The target is a DUF4440 domain-containing protein from Gammaproteobacteria: MHSYNTRQNPDVVTRLLHPSFREVGRSGNRFDYEETLASLKGEANSAGLIHSQDYECIELEPYTQLLLYKSAWVDESCVISTFTQCSSIWVFTGQSWQMQYHQGTPCASFEFVSAVVG

The starting binder is an antibody Fv, with chains VH and VL: VH: EVQLVESGAEVKKPGSSVKVSCMASGGSISSNAYSWVRQAPGQGLEWMGGIYPRIGKTNYAQKFQGRVTITADASTSTVYMELSSLRSEDTAVYYCARIEYIMLPFFQLYFLDVWGQGTTVTVSS VL: QSALTQPASLSGSPGQSITISCSGSSSDIGGFFSVSWYQQHPGKAPKLIIYDVSNRPSGVSDRLSGSKSGTTASLTISGLQAEDEADYYCSSSAFNVNFVFGGGTKLTVL

Modelled complex:
């Protein structure tokens, strides 16, 4: 009964993605806001998880931040793939922060780090 | 429809440990992550940690580091929380909750959509 | 101290509207943080009423609405009814699945 994907909740995409959004994907292809929204409809059938870690936030200006992190895909069989170094630029529009740019670069595998400090 | 059923109330002495169970019915636990949240009498909600059963990854709040252990058993659809070196201030209701997500490009957004009924743990001499 | 600040208590009359605020630093509830709201009646477990700032789960009344501006999220309950008397908690989370809760607001309907 509960479905929380973006196809059933377009307000989530409007909240987080800037209308002028641009992406350079792992393939080297470029995508805009409308193409990204369209691809989410296809991903709604995916049963995997996105793991991410090693966040670094760099303030470029008071209302512009660069966010860096690593990500990987974990499928239903616990197979880990799609290791990516990620960057995104977030801008404050006067009411909310929105992602205006994202870039994913394929990278070598990395070990998953627990949030446990111990 | 998933329901979370927790184990019964516990009375413990200071210095001991407690292990609370949380069984998911109506679905596999490997599809979601799970959190433990506690609430001391008259107080607010306090996140303790969580687990992704699919990969066994755990996250713990710094306050509970070294005292809490969260585990999962997929064959019984059960998540466990063990809190050691108990003190009187650990007297609380302990909730398990399912972490659900919205898939977005590049990341997921999380929230706690299903909660167990709570397990009362009383620590007294 | 809770990282997210809510008023400790609020009251309203049946039929009125009230708004519960939830504020924090940009590192706790900044722009890309997802905000959820939970309702807890006495002796009961919390129940999700709002997820990702403004979305209602199935079965939650449209009298409840959420919003966020800057580092402040708000829950508005319109047309107050006796069953709205409960404790309300906001929560924020980001990519790393760590949850931060507000201190809670006791809502009384007079």
């Amino acid at each position: 009964m509960h479905s929380y994907n973006t196809r059933q909740n377009p307000d989530v995409v409007t909240r987080l993605l800037h209308p002028s959004f641009r992406e350079v994907g792992r393939s080297g292809n470029r995508f805009d806001y409308e193409e990204t929204l369209a691809s989410l409809k296809g991903e709604a059938n995916s049963a995997g998880l996105i793991h991410s870690q090693d966040y670094e936030c760099i303030e470029l200006e008071p209302y512009t931040q660069l966010l860096l992190y690593k990500s990987a895909w974990v499928d239903e069989s616990c197979v880990i793939s799609t290791f990516t170094q990620c960057s995104s630029i977030w801008v404050f529009t006067g009411q909310s922060w929105q992602m205006q740019y994202h870039q994913g670069t394929p990278c070598a595998s990395f070990e998953f780090v627990s949030a446990v400090v111990g | 429809e998933v329901q979370l059923v927790e184990s019964g109330a516990e009375v413990k002495k200071p210095g001991s440990s407690v292990k609370v169970s949380c069984m998911a019915s109506g679905g596999s636990i490997s599809s979601n992550a799970y959190s433990w949240v506690r609430q001391a009498p008259g107080q607010g909600l306090e996140w303790m940690g969580g687990i992704y059963p699919r990969i066994g990854k755990t996250n713990y709040a710094q306050k509970f580091q070294g005292r809490v252990t969260i585990t999962a058993d997929a064959s019984t659809s059960t998540v466990y929380m063990e809190l050691s070196s108990l003190r009187s201030e650990d007297t609380a209701v302990y909730y398990c909750a399912r972490i659900e997500y919205i898939m977005l490009p590049f990341f997921q957004l999380y929230f706690l959509d299903v909660w167990g009924q709570g397990t009362t743990v009383t620590v007294s001499s | 101290q809770s990282a997210l600040t809510q008023p400790a208590s609020l009251s309203g009359s049946p039929g009125q509207s009230i708004t519960i605020s939830c504020s924090g630093s940009s590192s706790d509830i900044g722009g890309f943080f997802s905000v959820s709201w939970y309702q807890q009646h006495p002796g009961k477990a919390p129940k999700l009423i709002i997820y990702d700032v403004s979305n209602r789960p199935s079965g939650v009344s449209d009298r409840l609405s959420g919003s966020k501006s800057g580092t402040t999220a708000s829950l508005t309950i319109s047309g107050l009814q006796a069953e709205d008397e409960a404790d309300y908690y906001c929560s924020s989370s980001a990519f790393n699945v760590n949850f931060v809760f507000g201190g809670g607001t006791k809502l009384t309907v007079l």

Numbering runs sequentially along each chain and follows no antibody scheme. Binder residues are marked VH or VL. All structures and binding outcomes here come from computation, and none has been measured.

In the starting complex, CDR-H3 lays a hydrophobic stretch, VH I102 to F107, against target residues that include V12, L16, F21, L40, W90 and M99. The base of this loop lies beside target Y4. CDR-H2 meets target L49, H51 and F112, while VL reaches target R15, Y55, L67 and W90. Each mutant is built on, and compared with, the best design so far, called the template.

## Mutant 1: VH D113V

VH D113V leaves predicted binding about where it was. The aspartate, at the end of CDR-H3, only grazes target Y4, and valine makes no lasting contact. Elsewhere, VH Y101 loses a hydrogen bond to the backbone of target G48 and VH L109 leaves target L16, while VH I102 gains target N9. The starting design remains the template.

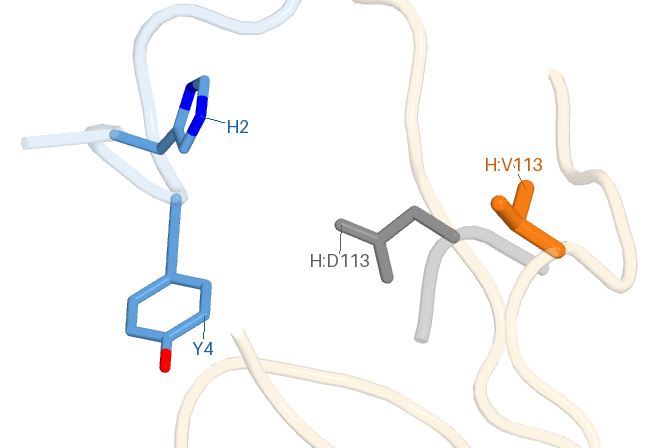
VH D113V near target H2 and Y4, with the old side chain in gray, the new one in orange and target residues in blue. The close-ups each come from a single predicted structure, whose polar contacts are dashed; the text goes by what most predictions agree on, which may be fewer bonds.

## Mutant 2: VH A33L

VH A33L gives a better predicted binder. Neither side chain at this CDR-H1 position holds a steady contact with the target, but other residues gain some: VH Y52 meets target L49, VH I55 meets target V74, and VH E100 meets target H2, although VL D52 loses target V12. The larger leucine may act indirectly, by bracing the neighboring loops. It enters the template.

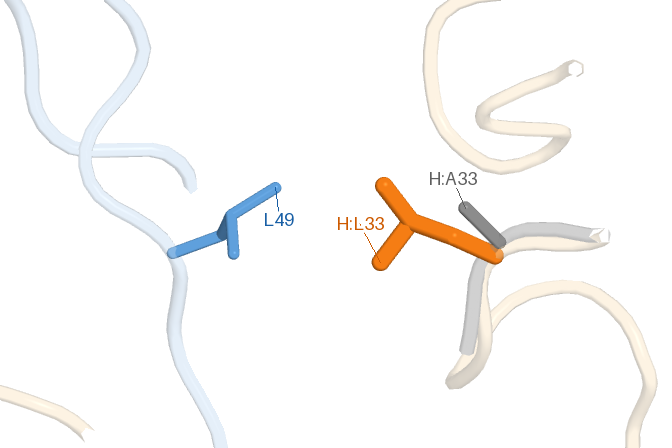
VH A33L, shown with target L49.

## Mutant 3: VH Y101L

With VH Y101L, the design is neither a better nor a poorer predicted binder. The CDR-H3 tyrosine rests against target H2 and L49, whereas leucine only skims L49 and the target's Y4 to R7 segment. VH E100 trades target H2 for N5, which may offset the loss of the ring. Tyrosine stays.

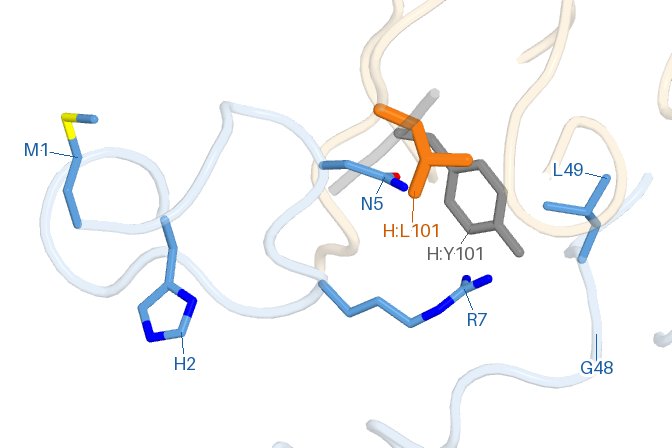
VH Y101L among target M1, H2, N5, R7, G48 and L49.

## Mutant 4: VH K57V

The VH K57V mutant is a better predicted binder. In CDR-H2, lysine lies against target H51, and valine keeps that contact while adding target F112. A compact nonpolar side chain plausibly suits these rings better than a long, flexible one whose charge needs water. The substitution is carried forward.

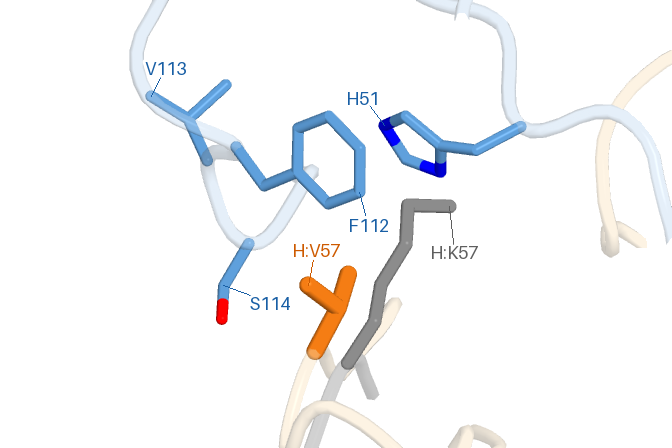
VH K57V beside target H51, F112, V113 and S114.

## Mutant 5: VL F33L

VL F33L makes little difference to predicted binding. In this template the CDR-L1 phenylalanine only brushes target R15, and leucine does the same. One hydrophobic side chain replaces another with no contact gained or lost, and the template keeps phenylalanine.

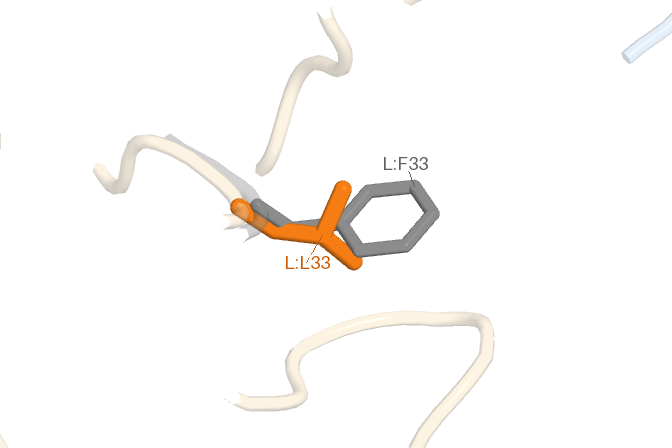
VL F33L, with no target residue near enough to be drawn.

## Mutant 6: VH L33I

VH L33I yields a comparable predicted binder. Both isomers make only glancing contact with target L49. This fits the idea that the position benefits from nonpolar bulk beyond that of alanine, with the exact branching mattering little. Leucine is retained.

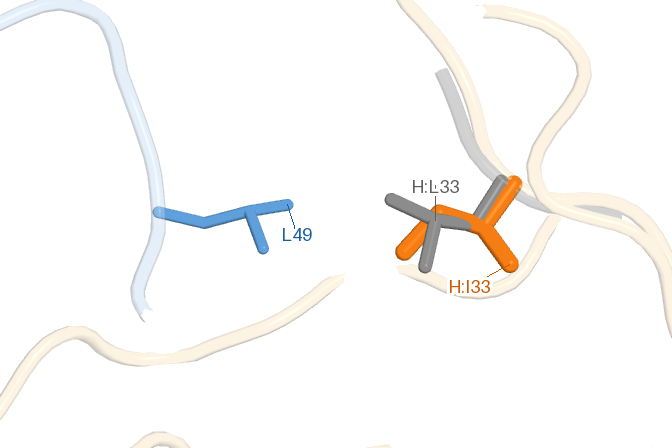
VH L33I next to target L49.

## Mutant 7: VL N98Q

VL N98Q produces a better predicted binder. Both amides sit in CDR-L3 against V117, near the target's C terminus. VH N59 now also touches V117, giving up its hydrogen bond to the backbone of target A115. The extra methylene may help the target's tail settle between VH and VL, though the contacts change too little to establish this. Glutamine joins the template.

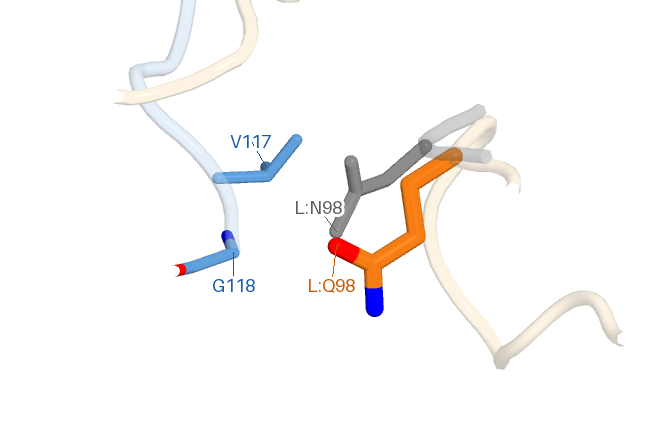
VL N98Q with target V117 and G118.

## Mutant 8: VH D113I

VH D113I is a poorer predicted binder than the template. By now the aspartate lies against target Y4, while isoleucine finds no stable partner. VH E100 and F111 also lose Y4, and VH Y101 loses its hydrogen bond to target G48. New contacts, including a salt bridge from VH E100 to target R7, apparently cannot make up for the disrupted cluster. Aspartate stays.

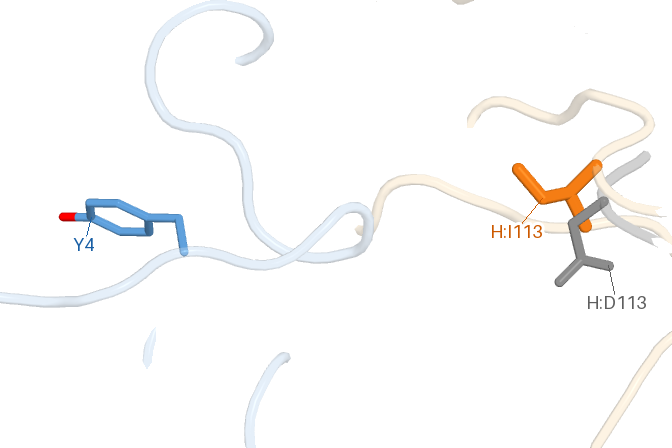
VH D113I, shown with target Y4.

## Mutant 9: VH D113Y

VH D113Y makes a poorer predicted binder. Tyrosine preserves the contact with target Y4, which also gains VL P57 and a hydrogen bond from the backbone of VL S58, but loses VH E100. That loss is shared with the isoleucine mutant and absent from the earlier, neutral valine mutant. How Y4 sits against CDR-H3 may therefore matter more than how much surrounds it. The template is unchanged.

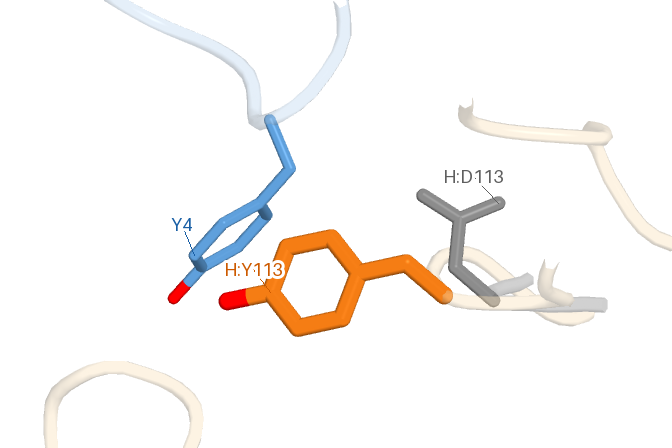
VH D113Y beside target Y4.

## Mutant 10: VL F33I

With VL F33I, the Fv becomes a poorer predicted binder. In the current template, phenylalanine nestles against target L16 and W90, and its backbone hydrogen-bonds to target R15. Isoleucine keeps none of this, and VH contacts with target A115 to V117 are also lost. Leucine was tolerated when this position was scarcely engaged, so the difference could reflect either the newer template or isoleucine's branching close to the backbone. Phenylalanine is kept.

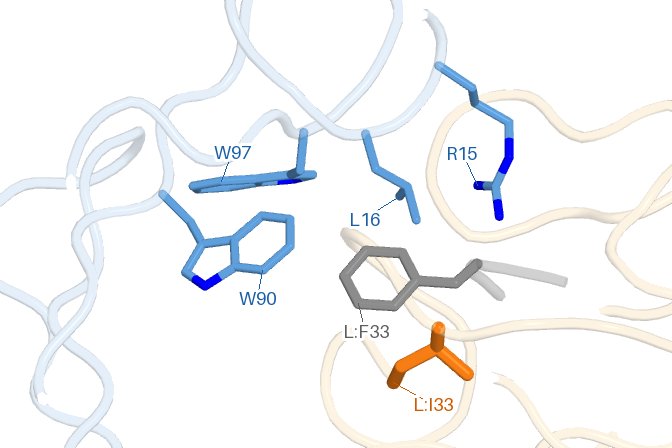
VL F33I with target R15, L16, W90 and W97.

## Mutant 11: VL S26F

VL S26F results in a poorer predicted binder. The CDR-L1 serine has no persistent target contact, whereas phenylalanine reaches target C57, Q65 and W97. Despite some further gains, VH Y52 loses target V74, VH N59 loses target V117, and VH Y101 loses its bond to target G48. Bulk at one edge may shift the fit across the whole interface. Serine remains.

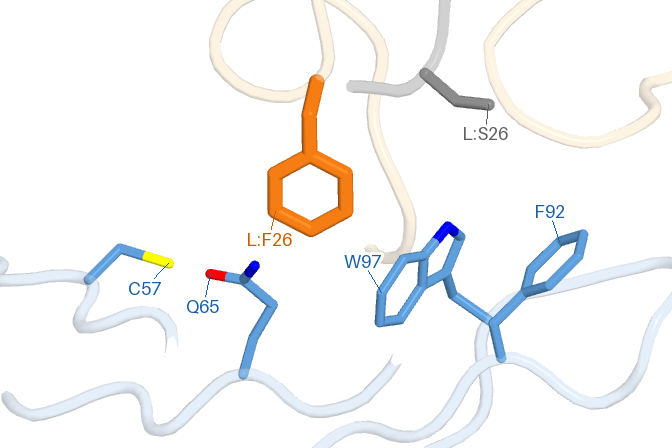
VL S26F among target C57, Q65, F92 and W97.

## Mutant 12: VH F106W

VH F106W is a better predicted binder. At the tip of CDR-H3, phenylalanine occupies a pocket formed by target F21, E23, M99 and H102. Tryptophan still contacts F21, M99 and H102, extends to target L17 and T36, and hydrogen-bonds to E23, although VH F107 loses M99. An indole offers both a broader surface and an NH donor, which seems to suit a largely nonpolar pocket containing a carboxylate. This mutant becomes the template.

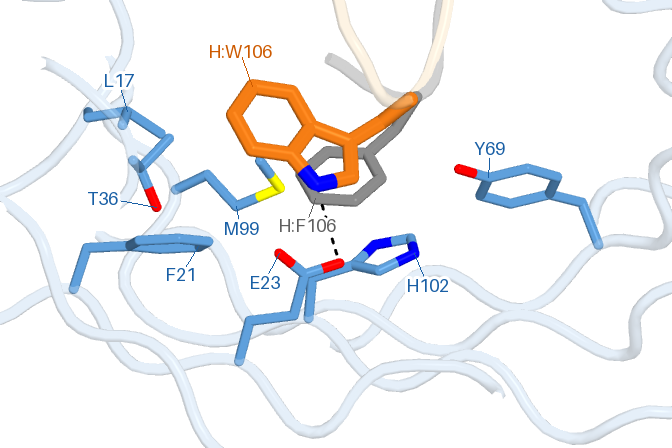
VH F106W amid target L17, F21, E23, T36, M99 and H102.

## Mutant 13: VH Q108N

After VH Q108N, predicted binding is essentially level. The CDR-H3 glutamine leans on target L49 and I50 and hydrogen-bonds to the I50 backbone. The shorter asparagine gives up the packing but keeps the bond, which may be the more useful interaction. New hydrogen bonds elsewhere, to target A115 and Y69, could also compensate. Glutamine is retained.

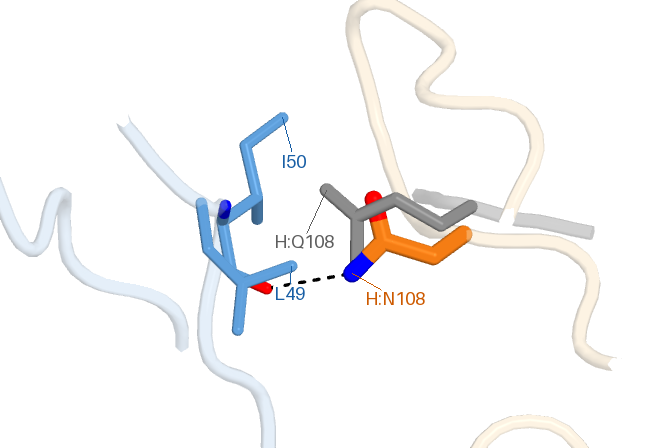
VH Q108N alongside target L49 and I50.

## Mutant 14: VH W106V

VH W106V gives a poorer predicted binder. Valine still touches target M99 and H102, but it falls short of target L17, F21 and T36 and cannot donate a side-chain hydrogen bond to E23. VH F107 regains M99, yet the pocket is probably underfilled. Tryptophan stays.

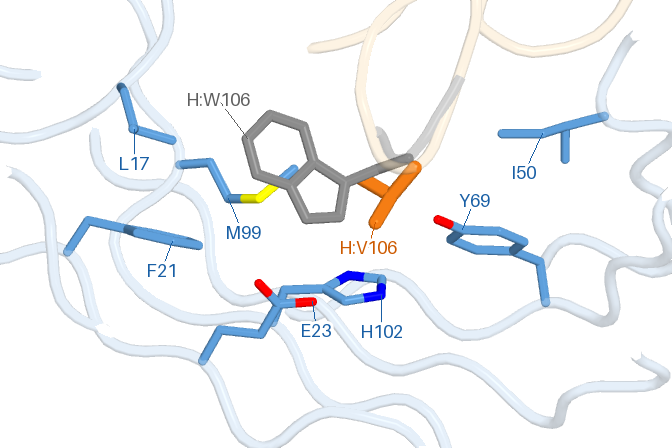
VH W106V with target L17, F21, E23, M99 and H102.

## Mutant 15: VH R54H

The VH R54H mutant roughly matches the template as a predicted binder. In CDR-H2, arginine runs along target V74, D75, E76 and C78 and hydrogen-bonds to the D75 backbone, while histidine contacts only C78. VL I29 also loses target L67. The contacts do not explain why these losses cost so little. The template keeps arginine.

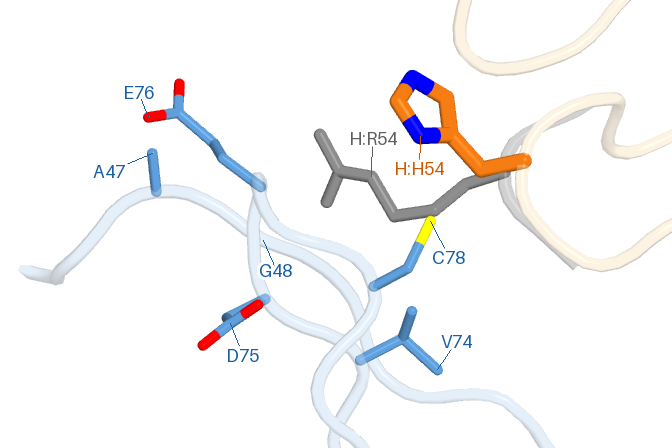
VH R54H near target V74, D75, E76 and C78.

## Mutant 16: VH Y101M

VH Y101M leaves the design a poorer predicted binder. Methionine keeps target L49 but loses the contact with target H2 and the hydrogen bonds to H2 and G48. VH Q108 also lets go of target L49 and I50. Leucine was tolerated in an earlier template where tyrosine lacked those bonds, so the cost may depend on how firmly this part of the loop is anchored. The substitution is dropped.

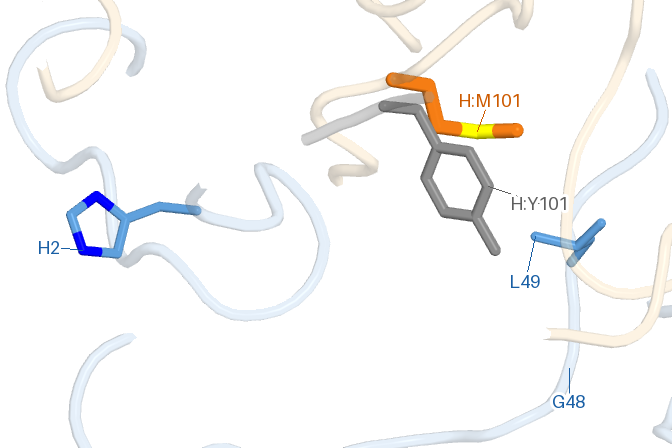
VH Y101M beside target H2, G48 and L49.

## Mutant 17: VH P105N

VH P105N is a poorer predicted binder. Asparagine preserves proline's contact with target L40 and adds a hydrogen bond to target S39. Farther away, VH I55 loses target H51, and VL I29 loses target L67 and W90, though VL F32 picks up W90. Proline restricts the backbone, and its hold on the shape of CDR-H3 may be worth more than the added bond. Proline remains.

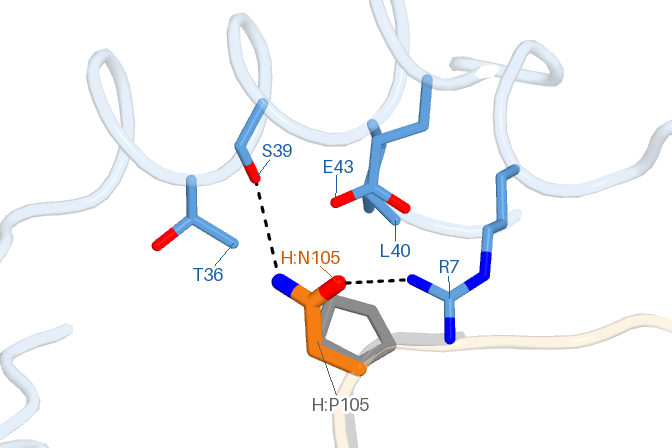
VH P105N among target R7, T36, S39, L40 and E43.

## The final design and what the target favors

The best design combines VH A33L/K57V/F106W with VL N98Q. It is a far better predicted binder than the starting Fv, and its interface is modelled with confidence.

Its sequence is: VH: EVQLVESGAEVKKPGSSVKVSCMASGGSISSNLYSWVRQAPGQGLEWMGGIYPRIGVTNYAQKFQGRVTITADASTSTVYMELSSLRSEDTAVYYCARIEYIMLPWFQLYFLDVWGQGTTVTVSS VL: QSALTQPASLSGSPGQSITISCSGSSSDIGGFFSVSWYQQHPGKAPKLIIYDVSNRPSGVSDRLSGSKSGTTASLTISGLQAEDEADYYCSSSAFNVQFVFGGGTKLTVL

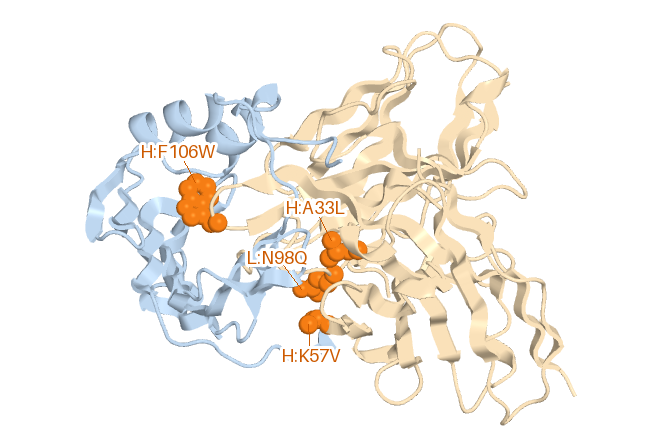
The final complex, with the target in pale blue, the binder in pale orange and side chains that differ from the start as orange spheres.

The predictions favor a hydrophobic CDR-H3 tip, with proline at VH 105 and, at VH 106, a tryptophan that fills the pocket around target F21 and M99 while bonding to E23. Around this anchor they favor a compact nonpolar residue at VH 57 against target H51 and F112, leucine or isoleucine as likely support at VH 33, and glutamine at VL 98, which in the final model touches target V117 and bonds to the G118 backbone.

In the later templates they also favor keeping VH Y101 by target H2 and G48, VH D113 by target Y4, and VL F33 against target L16 and W90. There is more latitude at VH 54 and VH 108, which accept histidine and asparagine respectively. The predictions argue against a small residue at VH 106, isoleucine or tyrosine at VH 113, and a bulky ring at VL 26. A new local contact is no guarantee of better predicted binding, so each substitution is best judged by what happens across the whole interface.